Fitting an antibody to a helix-turn-helix regulator

A protein surface that mixes exposed hydrocarbon with charged groups poses a double problem: a binder must cover the nonpolar atoms without stripping water from charges it cannot pair. The helix-turn-helix transcriptional regulator from Psychrosphaera offers such a site, with isoleucines and a tyrosine lying among acidic and basic side chains.

Target sequence: MMLLINPDHLSKREKEVYSHIIQGRSQKEIADKLYICIRTVKFHCGNIYQKLKVKNKIDLIKQINLMEQSDIKQIRIAESGPKFR

Starting antibody Fv: VH: EVQLVESGGDLVKPGGSLKLSCAASGFTFSNYWMSWVRQTPDKRLEWVATINEDGSEKYYPDTVKGRFTISRDNAKNTLYLQMSSLKSEDTAMYYCTRMYKSRYLLYSFIDYWGQGTSVTVSS VL: NIMMTQSPSSLAVSAGEKVTMNCKSSQSSYILPKQKSAVAWYQQKPGQSPKLLIYWASNRASGVPDRFTGSGSGTDFTLTISSVQTEDLAVYYCHQYDFNNIATFGGGTKLEIK

The predicted pose of the binder on its target:
Amino acid sequence: MMLLINPDHLSKREKEVYSHIIQGRSQKEIADKLYICIRTVKFHCGNIYQKLKVKNKIDLIKQINLMEQSDIKQIRIAESGPKFR
Amino acid sequence: EVQLVESGGDLVKPGGSLKLSCAASGFTFSNYWMSWVRQTPDKRLEWVATINEDGSEKYYPDTVKGRFTISRDNAKNTLYLQMSSLKSEDTAMYYCTRMYKSRYLLYSFIDYWGQGTSVTVSS
Amino acid sequence: NIMMTQSPSSLAVSAGEKVTMNCKSSQSSYILPKQKSAVAWYQQKPGQSPKLLIYWASNRASGVPDRFTGSGSGTDFTLTISSVQTEDLAVYYCHQYDFNNIATFGGGTKLEIK
């Protein structure tokens, strides 16, 4: 399984759209928040999915969850967080 | 153990300049995003600057943009904040902070704070 | 810019009492893949630096007693201390780092113990 590609390769506009996808917003909600039409949102979503090598939103979420299970980003915070005195 | 030790805080006049340093130890410095957060005399916390692992990305609030520059030297495990055109409202305790950052989840929080270094800007 | 509003600004309670403090964000910080909000809480005891208390809105940092409970979703978050101890005297800050790399702190809630 190819891991989810780093979103840093997304354009500035694609990162804005990506952030809303990750927040669970619908395409209509994204269009409203960014003051663009739904057609433009769909275009950016298509480009995001292509660049991240995922098929759609469901696949994107699935790949992110698989990365969380493999725990590359995981434990450094929970295990090595600041100690309480 | 993670340690962040700030230095370079001082009393300066308005319009002056100051460079803060933060010595990092106990972790692989080059793997982490770092930031500066200041605490003003009224105890409010205000984010000042963020820098990614290799220094290619830097972020500032409008209140300091153009006046402050964050930088890092990964060979020396040191974070810097260059401050110029200082104003009285820049008076604060300045904290060096280490960040947890998930690029694909777009989530960050501060997992370690330094001891702070005090900056006073007054006539 | 995101606004983080904390309430109350201060309160005083007796040891053993339950305390609830609130944080309201002007923008949702929900993260769909994690199914959690991207909110953190920090504790700053007198004369000390802030320390991470809660992350992901409800996860306790290492060593944080289980009397501390973070909760909430969307834009409304709470920190609850079920039985306040004298060592809990501190200012508590909520925090959100937005998707444009802007960090915003609440104004803080000062907790005093009678």
């Amino acid at each position: 399984m190819m891991l989810l590609i780093n979103p840093d390769h997304l354009s500035k506009r694609e990162k804005e759209v990506y952030s809303h996808i990750i927040q669970g917003r619908s395409q209509k909600e994204i269009a409203d928040k960014l003051y663009i039409c739904i057609r433009t949102v769909k275009f950016h979503c298509g480009n995001i999915y292509q660049k991240l090598k995922v098929k759609n939103k469901i696949d994107l979420i699935k790949q992110i969850n698989l990365m969380e299970q493999s725990d590359i980003k995981q434990i450094r915070i929970a295990e090595s967080g600041p100690k309480f005195r | 153990e993670v340690q962040l030790v700030e230095s370079g805080g001082d009393l300066v006049k308005p319009g002056g300049s100051l460079k803060l340093s933060c010595a990092a130890s106990g972790f692989t410095f080059s793997n982490y995003w770092m930031s500066w957060v200041r605490q003003t005399p009224d105890k409010r916390l205000e984010w000042v600057a963020t820098i990614n692992e290799d220094g290619s990305e830097k972020y500032y609030p409008d209140t300091v943009k153009g006046r402050f520059t964050i930088s890092r030297d990964n060979a020396k495990n040191t974070l810097y904040l260059q401050m110029s055109s200082l104003k009285s409202e820049d008076t604060a305790m300045y904290y060096c902070t280490r960040m947890y950052k998930s690029r694909y989840l777009l989530y960050s929080f501060i997992d370690y704070w330094g001891q702070g270094t005090s900056v006073t800007v007054s006539s | 810019n995101i606004m983080m509003t904390q309430s109350p600004s201060s309160l005083a309670v007796s040891a053993g009492e339950k305390v609830t403090m609130n944080c309201k964000s002007s923008q949702s910080s929900y993260i769909l893949p994690k199914q959690k909000s991207a909110v953190a809480w920090y504790q700053q005891k007198p004369g000390q630096s802030p320390k991470l208390l809660i992350y992901w809105a409800s996860n306790r940092a290492s060593g944080v007693p289980d009397r501390f409970t973070g909760s909430g979703s969307g834009t409304d978050f709470t920190l609850t201390i079920s039985s306040v101890q004298t060592e809990d005297l501190a200012v508590y800050y909520c925090h959100q780092y937005d998707f444009n790399n802007i960090a915003t702190f609440g104004g803080g809630t000062k907790l005093e113990i009678k």

Binder residues are labelled HC (heavy chain) or LC (light chain), and unlabelled residues belong to the target. Numbering is sequential along each chain. All structures, and all verdicts on whether a change helps binding, are computed rather than measured. At the start, the loops CDR-H3, CDR-L1 and CDR-L3 meet the target's helices, while the LC framework rests against Phe84. Each step begins from the best design so far.

Step 1 changes HC tyrosine 100 to phenylalanine and LC proline 33 to tyrosine. HC Tyr100 has no stable partner, while LC Pro33, in CDR-L1, nestles against Ile22, Ile61 and Ile64. With these changes, the predicted hold on the target loosens, and both are dropped. No reliable structure emerges to show why.

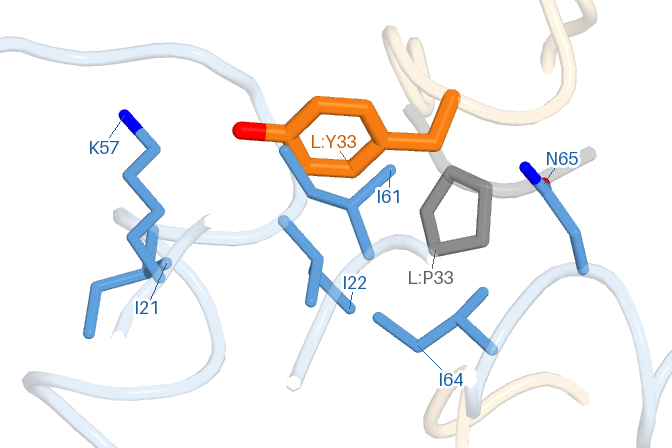
LC proline 33 to tyrosine, with the old side chain gray, the new one orange, and target residues including Ile22, Ile61 and Ile64 blue. Here and below, any dashes link polar atoms that lie close in one sampled model; the discussion ignores those that don't recur across predictions.

Step 2 changes HC lysine 101 to arginine and HC arginine 103 to lysine, both in CDR-H3. The first has no lasting contact, and the second grazes Asn6, Pro7 and Asp8. Set against the best design so far, the variant is superior in computed binding and is kept. HC Arg101 has no settled partner here either, and HC Lys103 only brushes Pro7 and Asp71, so the contacts leave the gain unexplained.

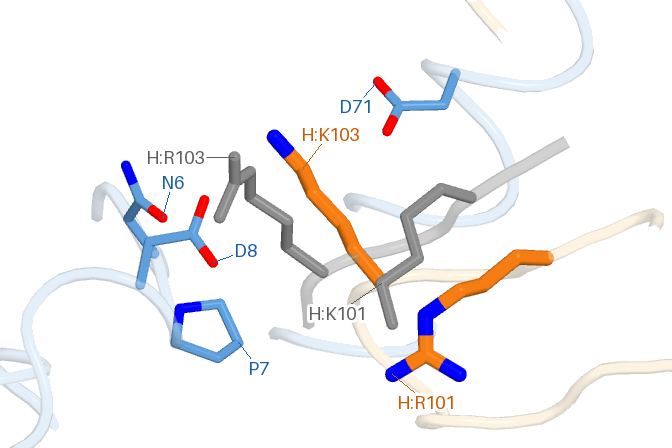
HC arginine 103 to lysine and HC lysine 101 to arginine, near Pro7, Asp8 and Asp71.

Step 3 changes HC serine 102 to arginine, HC tyrosine 112 to glutamine, LC isoleucine 31 to methionine and LC proline 33 to leucine. The serine hydrogen-bonds to Glu68, the tyrosine grazes Arg85, the isoleucine grazes Ile22, and the proline sits on the target's isoleucine patch. The set is predicted to weaken the interaction and is discarded. HC Arg102 forms salt bridges with Glu68 and Asp71, and LC Met31 meets Ile22, but LC Leu33 reaches only Ile61, and LC Leu32 loses its backbone hydrogen bond to Ile22. Disturbing CDR-L1 may cost more than the charge pairs repay.

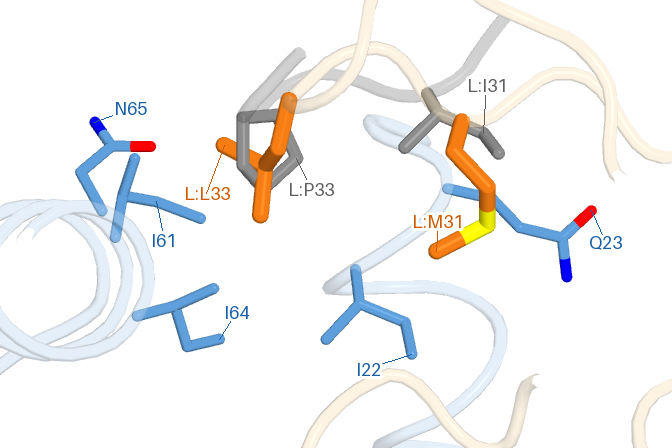
LC proline 33 to leucine and LC isoleucine 31 to methionine, near Ile22, Ile61 and Ile64.

Step 4 changes HC leucine 106 to isoleucine, LC glutamine 27 to asparagine, LC tyrosine 30 to tryptophan and LC proline 33 to phenylalanine. The leucine lies against Tyr18 and Ser19, the glutamine is free, the tyrosine skims Ile22 and Gln23, and the proline covers its patch. The modelled grip is far looser than before, and nothing is kept. Without a dependable structure, no single change can be blamed.

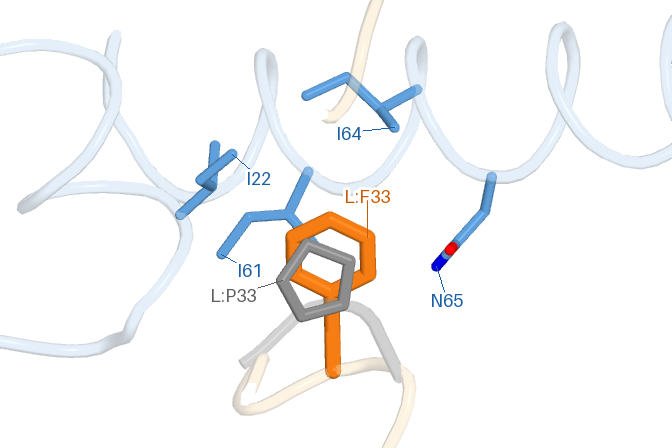
LC proline 33 to phenylalanine, beside Ile22, Ile61, Ile64 and Asn65.

Step 5 changes HC glutamate 57 to phenylalanine, HC tyrosine 104 to phenylalanine, LC tyrosine 30 to valine and LC isoleucine 31 to methionine. HC Tyr104 presses against Ile5, Pro7, Ile64 and Met67 and makes a backbone hydrogen bond to Tyr18; the others touch the target only lightly. The predicted hold loosens, and the set is dropped. The complex is too uncertain to reveal whether removing the HC Tyr104 hydroxyl matters.

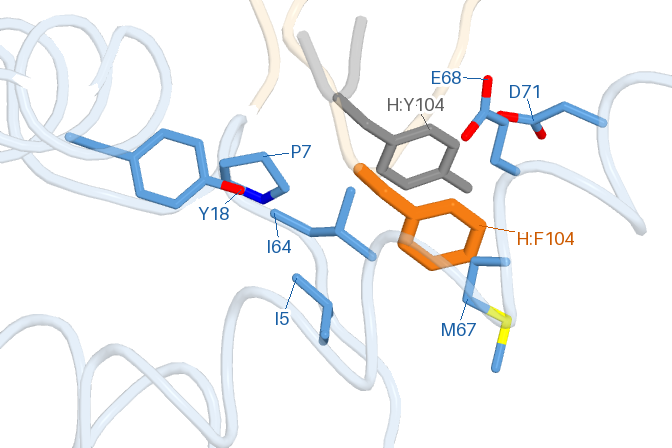
HC tyrosine 104 to phenylalanine, among Pro7, Tyr18, Ile64 and Met67.

Step 6 changes HC lysine 103 to arginine, HC tyrosine 112 to histidine, LC proline 33 to tryptophan and LC phenylalanine 99 to glutamine. Both HC residues make glancing contacts, the proline covers the isoleucines, and the phenylalanine, in CDR-L3, rests on Ser19 and Gln23. Computed binding is inferior to that of the best design so far, which stands. LC Trp33 misses Ile22, LC Leu32 again loses its backbone bond, and LC Gln99 scarcely reaches Ser19. Both LC loops appear to fit less well.

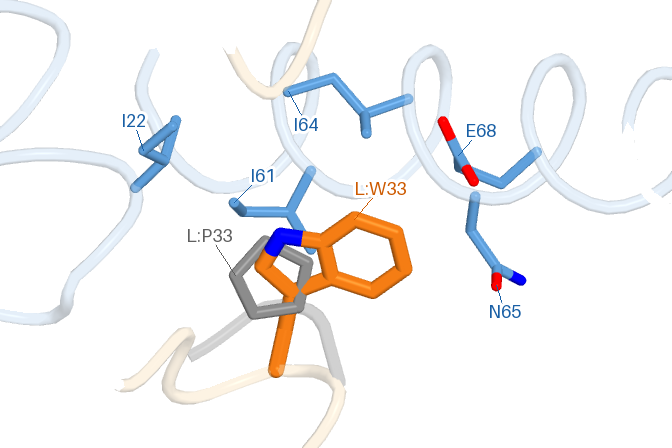
LC proline 33 to tryptophan, near Ile22, Ile61 and Ile64.

Step 7 changes LC serine 29 to alanine, at a CDR-L1 position with no regular contact. This change is predicted to strengthen the interaction and is carried forward. The alanine merely brushes Gln23, but neighbouring LC Ser28 gains a backbone hydrogen bond to that residue, while LC Leu32 leaves Ile61. The benefit probably comes from how the loop settles.

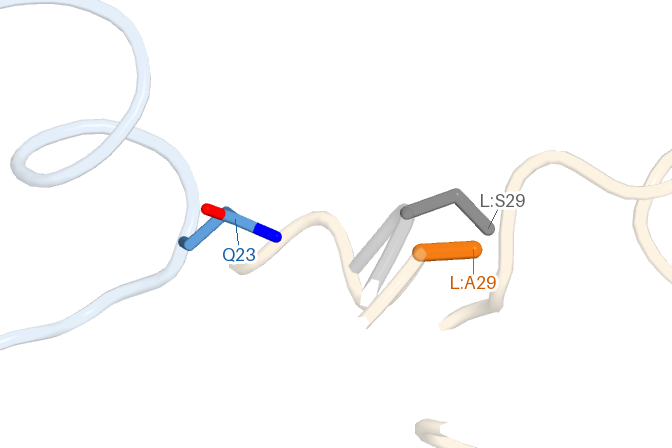
LC serine 29 to alanine near Gln23, with the old binder laid onto the new pose.

Step 8 changes LC serine 28 to glycine, LC leucine 32 to glutamate, LC proline 33 to phenylalanine and LC phenylalanine 99 to isoleucine. The first two bond through their backbones to Gln23 and Ile22 respectively, the proline covers its patch, and LC Phe99 now lies along Lys15, Glu16 and Ser19. The expected grip is much looser, and the set is rejected. No trustworthy structure results, though a carboxylate beside a hydrophobic patch is a plausible liability.

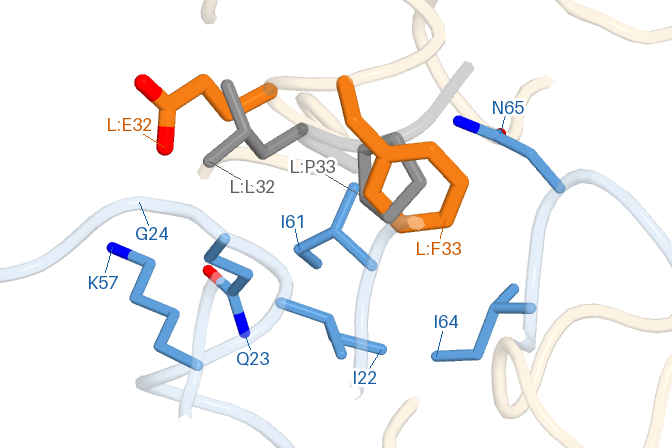
LC proline 33 to phenylalanine and LC leucine 32 to glutamate, near Ile22, Gly24, Ile61 and Ile64.

Step 9 changes HC tyrosine 59 to asparagine, HC tyrosine 104 to methionine, LC tyrosine 30 to lysine and LC leucine 32 to tyrosine. HC Tyr59 is free, HC Tyr104 covers Pro7, Ile64 and Met67, and the LC residues make backbone bonds to Gln23 and Ile22. The predicted hold loosens sharply, and all are dropped. Losing the HC Tyr104 ring may contribute, but there is no credible structure to check.

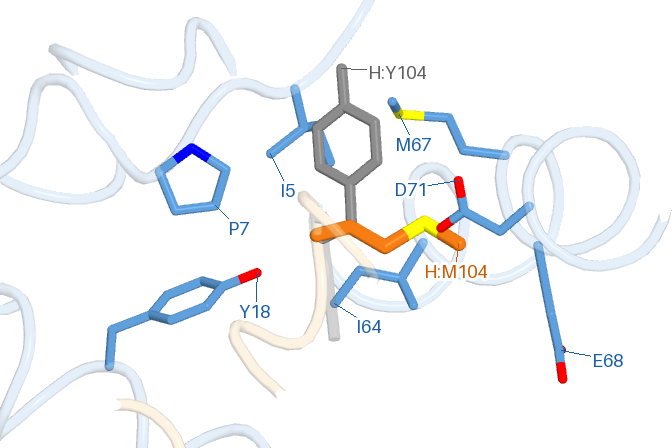
HC tyrosine 104 to methionine, among Pro7, Tyr18, Ile64 and Met67.

Step 10 changes HC tyrosine 112 to threonine, LC serine 28 to glutamine, LC alanine 29 to isoleucine and LC serine 62 to aspartate. The tyrosine skims Ala78 and Glu79, the next two meet Gln23, and LC Ser62, in CDR-L2, is free. Modelled binding proves inferior, so the best design so far stays. The binder shifts, none of the new residues holds a contact, and a salt bridge that HC Arg101 has by now formed with Asp8 breaks. These losses seem to outweigh a new hydrogen bond from HC Tyr104 to Asp71.

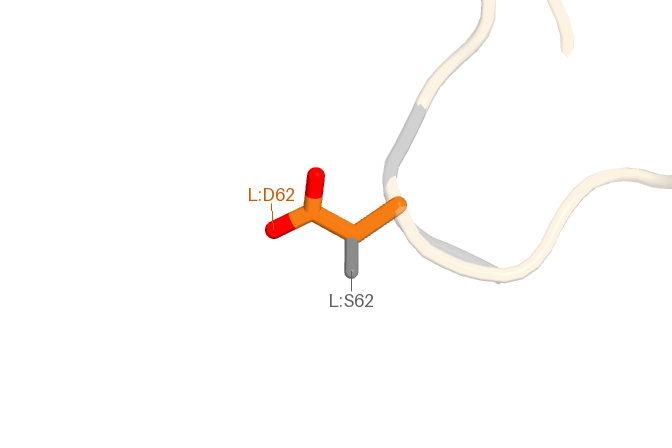
LC serine 62 to aspartate, with the old binder laid onto the new pose and no target residue near enough to draw.

Step 11 changes HC tyrosine 112 to arginine, replacing the ring that skims Ala78 and Glu79. The change is predicted to leave the interaction about the same and is not adopted. The arginine finds no partner, and LC Leu32 regains Ile61, suggesting that the ring adds little in this pose.

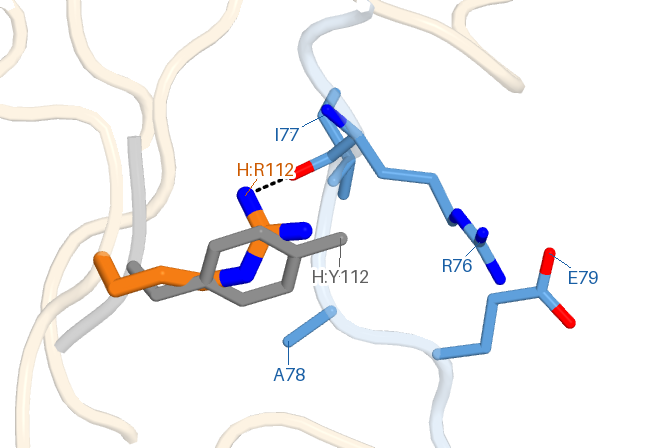
HC tyrosine 112 to arginine, near Arg76, Ile77, Ala78 and Glu79.

Step 12 changes HC serine 102 to threonine, HC leucine 106 to valine, HC phenylalanine 109 to alanine and LC proline 33 to valine. The serine bonds to Glu68, the leucine meets Lys15 and Tyr18, the phenylalanine has no target partner, and the proline covers the isoleucines. The computed grip is far looser, and the set is discarded. No reliable complex is obtained, but the beta-branched threonine and valines may distort the loops.

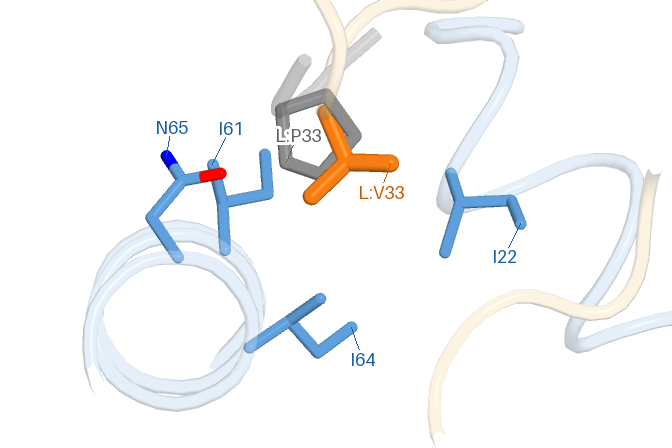
LC proline 33 to valine, beside Ile22, Ile61 and Ile64.

Step 13 changes HC leucine 106 to phenylalanine, HC phenylalanine 109 to tryptophan, HC aspartate 111 to leucine and LC serine 62 to asparagine. The leucine meets Lys15 and Tyr18, the aspartate grazes Ala78, and the others make no steady contact. The predicted hold tightens, and all are kept. In a shifted pose, HC Phe106 lies against Pro7 and Tyr18, HC Leu111 covers Ala78, and LC Asn62 hydrogen-bonds to the Gly81 backbone; HC Trp109 stays unengaged. LC Lys34 also gains a salt bridge with Glu68. Nonpolar packing and polar pairing may share the credit.

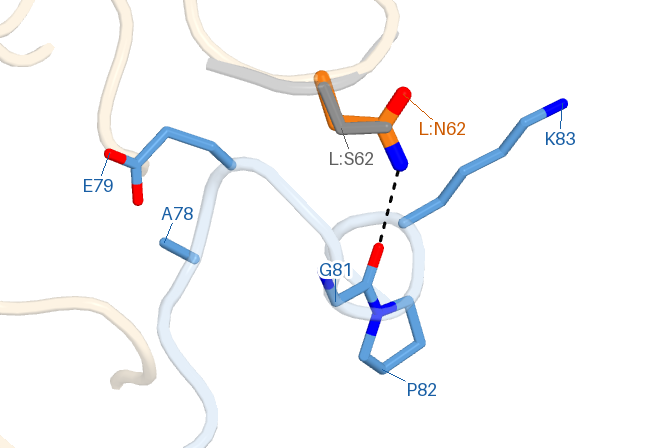
LC serine 62 to asparagine near Ala78, Gly81 and Pro82, with the old binder laid onto the new pose.

Step 14 changes HC glutamate 53 to lysine and LC phenylalanine 99 to tyrosine. The glutamate, in CDR-H2, is free, and the phenylalanine lies along Lys15, Glu16 and Ser19. Computed binding is practically indistinguishable from that of the best design so far, which is retained. The lysine finds no partner and the tyrosine keeps the same neighbours, so either ring seems to serve.

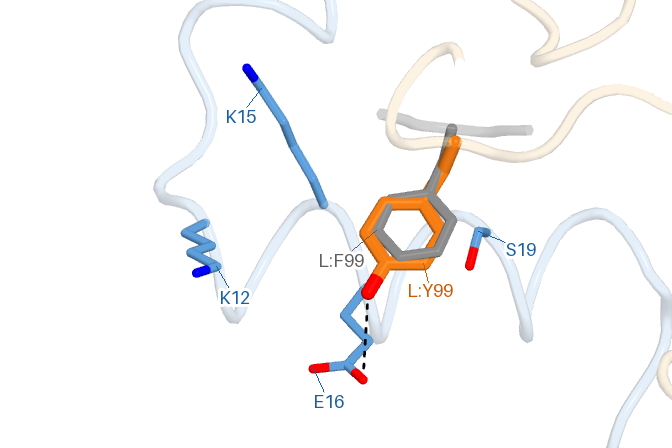
LC phenylalanine 99 to tyrosine, beside Lys15, Glu16 and Ser19.

Step 15 changes HC glutamate 57 to serine, HC lysine 103 to arginine, LC asparagine 59 to aspartate and LC phenylalanine 99 to tyrosine. The glutamate sits near the like-charged Asp8, the lysine brushes Pro7 and Asp71, the asparagine is free, and the phenylalanine lies as before. The set is predicted to strengthen the interaction and is kept. HC Arg103 forms a salt bridge with Asp71, LC Tyr99 preserves the ring's contacts, and HC Ser57 and LC Asp59 have no partners. Less repulsion and a new charge pair are likely reasons, though neither is tested alone.

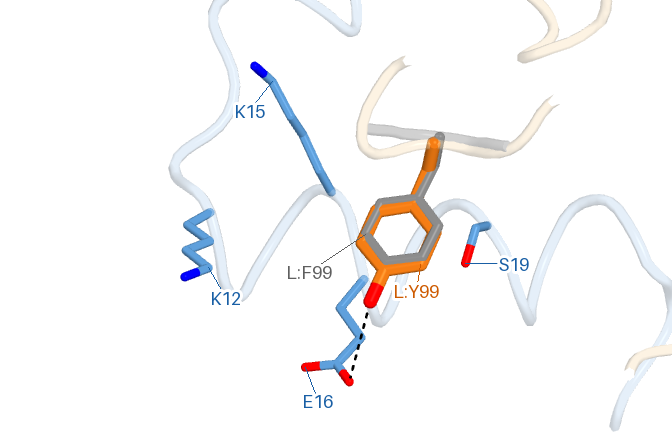
LC phenylalanine 99 to tyrosine, with Lys12, Lys15, Glu16 and Ser19.

The design from step 15 is the best overall. Its predicted binding is far better than the starting antibody's, although confidence in the modelled interface is only moderate. It carries HC Ser57, HC Arg101, HC Phe106, HC Trp109, HC Leu111, LC Ala29, LC Asp59, LC Asn62 and LC Tyr99, with HC Arg103 restored.

Final sequence: VH: EVQLVESGGDLVKPGGSLKLSCAASGFTFSNYWMSWVRQTPDKRLEWVATINEDGSSKYYPDTVKGRFTISRDNAKNTLYLQMSSLKSEDTAMYYCTRMYRSRYLFYSWILYWGQGTSVTVSS VL: NIMMTQSPSSLAVSAGEKVTMNCKSSQSAYILPKQKSAVAWYQQKPGQSPKLLIYWASDRANGVPDRFTGSGSGTDFTLTISSVQTEDLAVYYCHQYDYNNIATFGGGTKLEIK

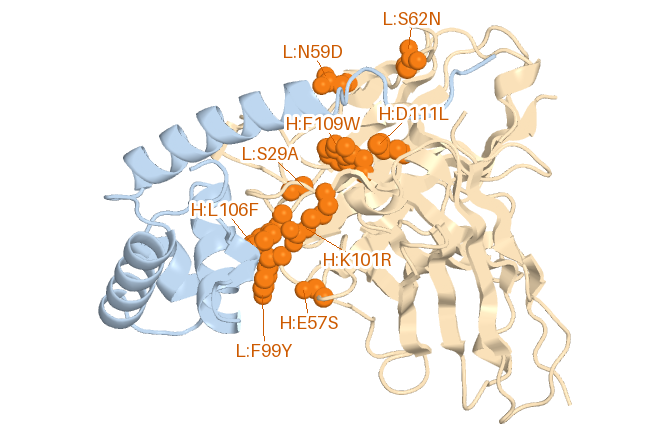
The whole final complex, with the target pale blue, the binder pale orange and side chains that differ from the start as orange spheres.

For this target, the predictions favor a hydrophobic centre bordered by matched charges. HC Tyr104, HC Leu105 and HC Phe106 supply aromatic and aliphatic surface for Pro7, Tyr18, Ile22, Ile64 and Met67. LC Leu32 and LC Pro33 cover the isoleucine patch and hold a backbone bond to Ile22, with a small alanine at LC 29 nearby. An aromatic ring suits LC 99, and the LC framework cradles Phe84. At the rim, HC Arg101, HC Arg103 and LC Lys34 pair with Asp8, Asp71 and Glu68 respectively, while HC Ser102 and HC Tyr107 hydrogen-bond to Glu68.

The predictions argue against an acidic side chain near Asp8, and against replacing LC Pro33, LC Leu32 or HC Tyr104. Every variant that loses one of these residues fares worse, though always in company with other changes. For the proline this holds from valine to tryptophan, which suggests that its constraint on the backbone matters as well as its size.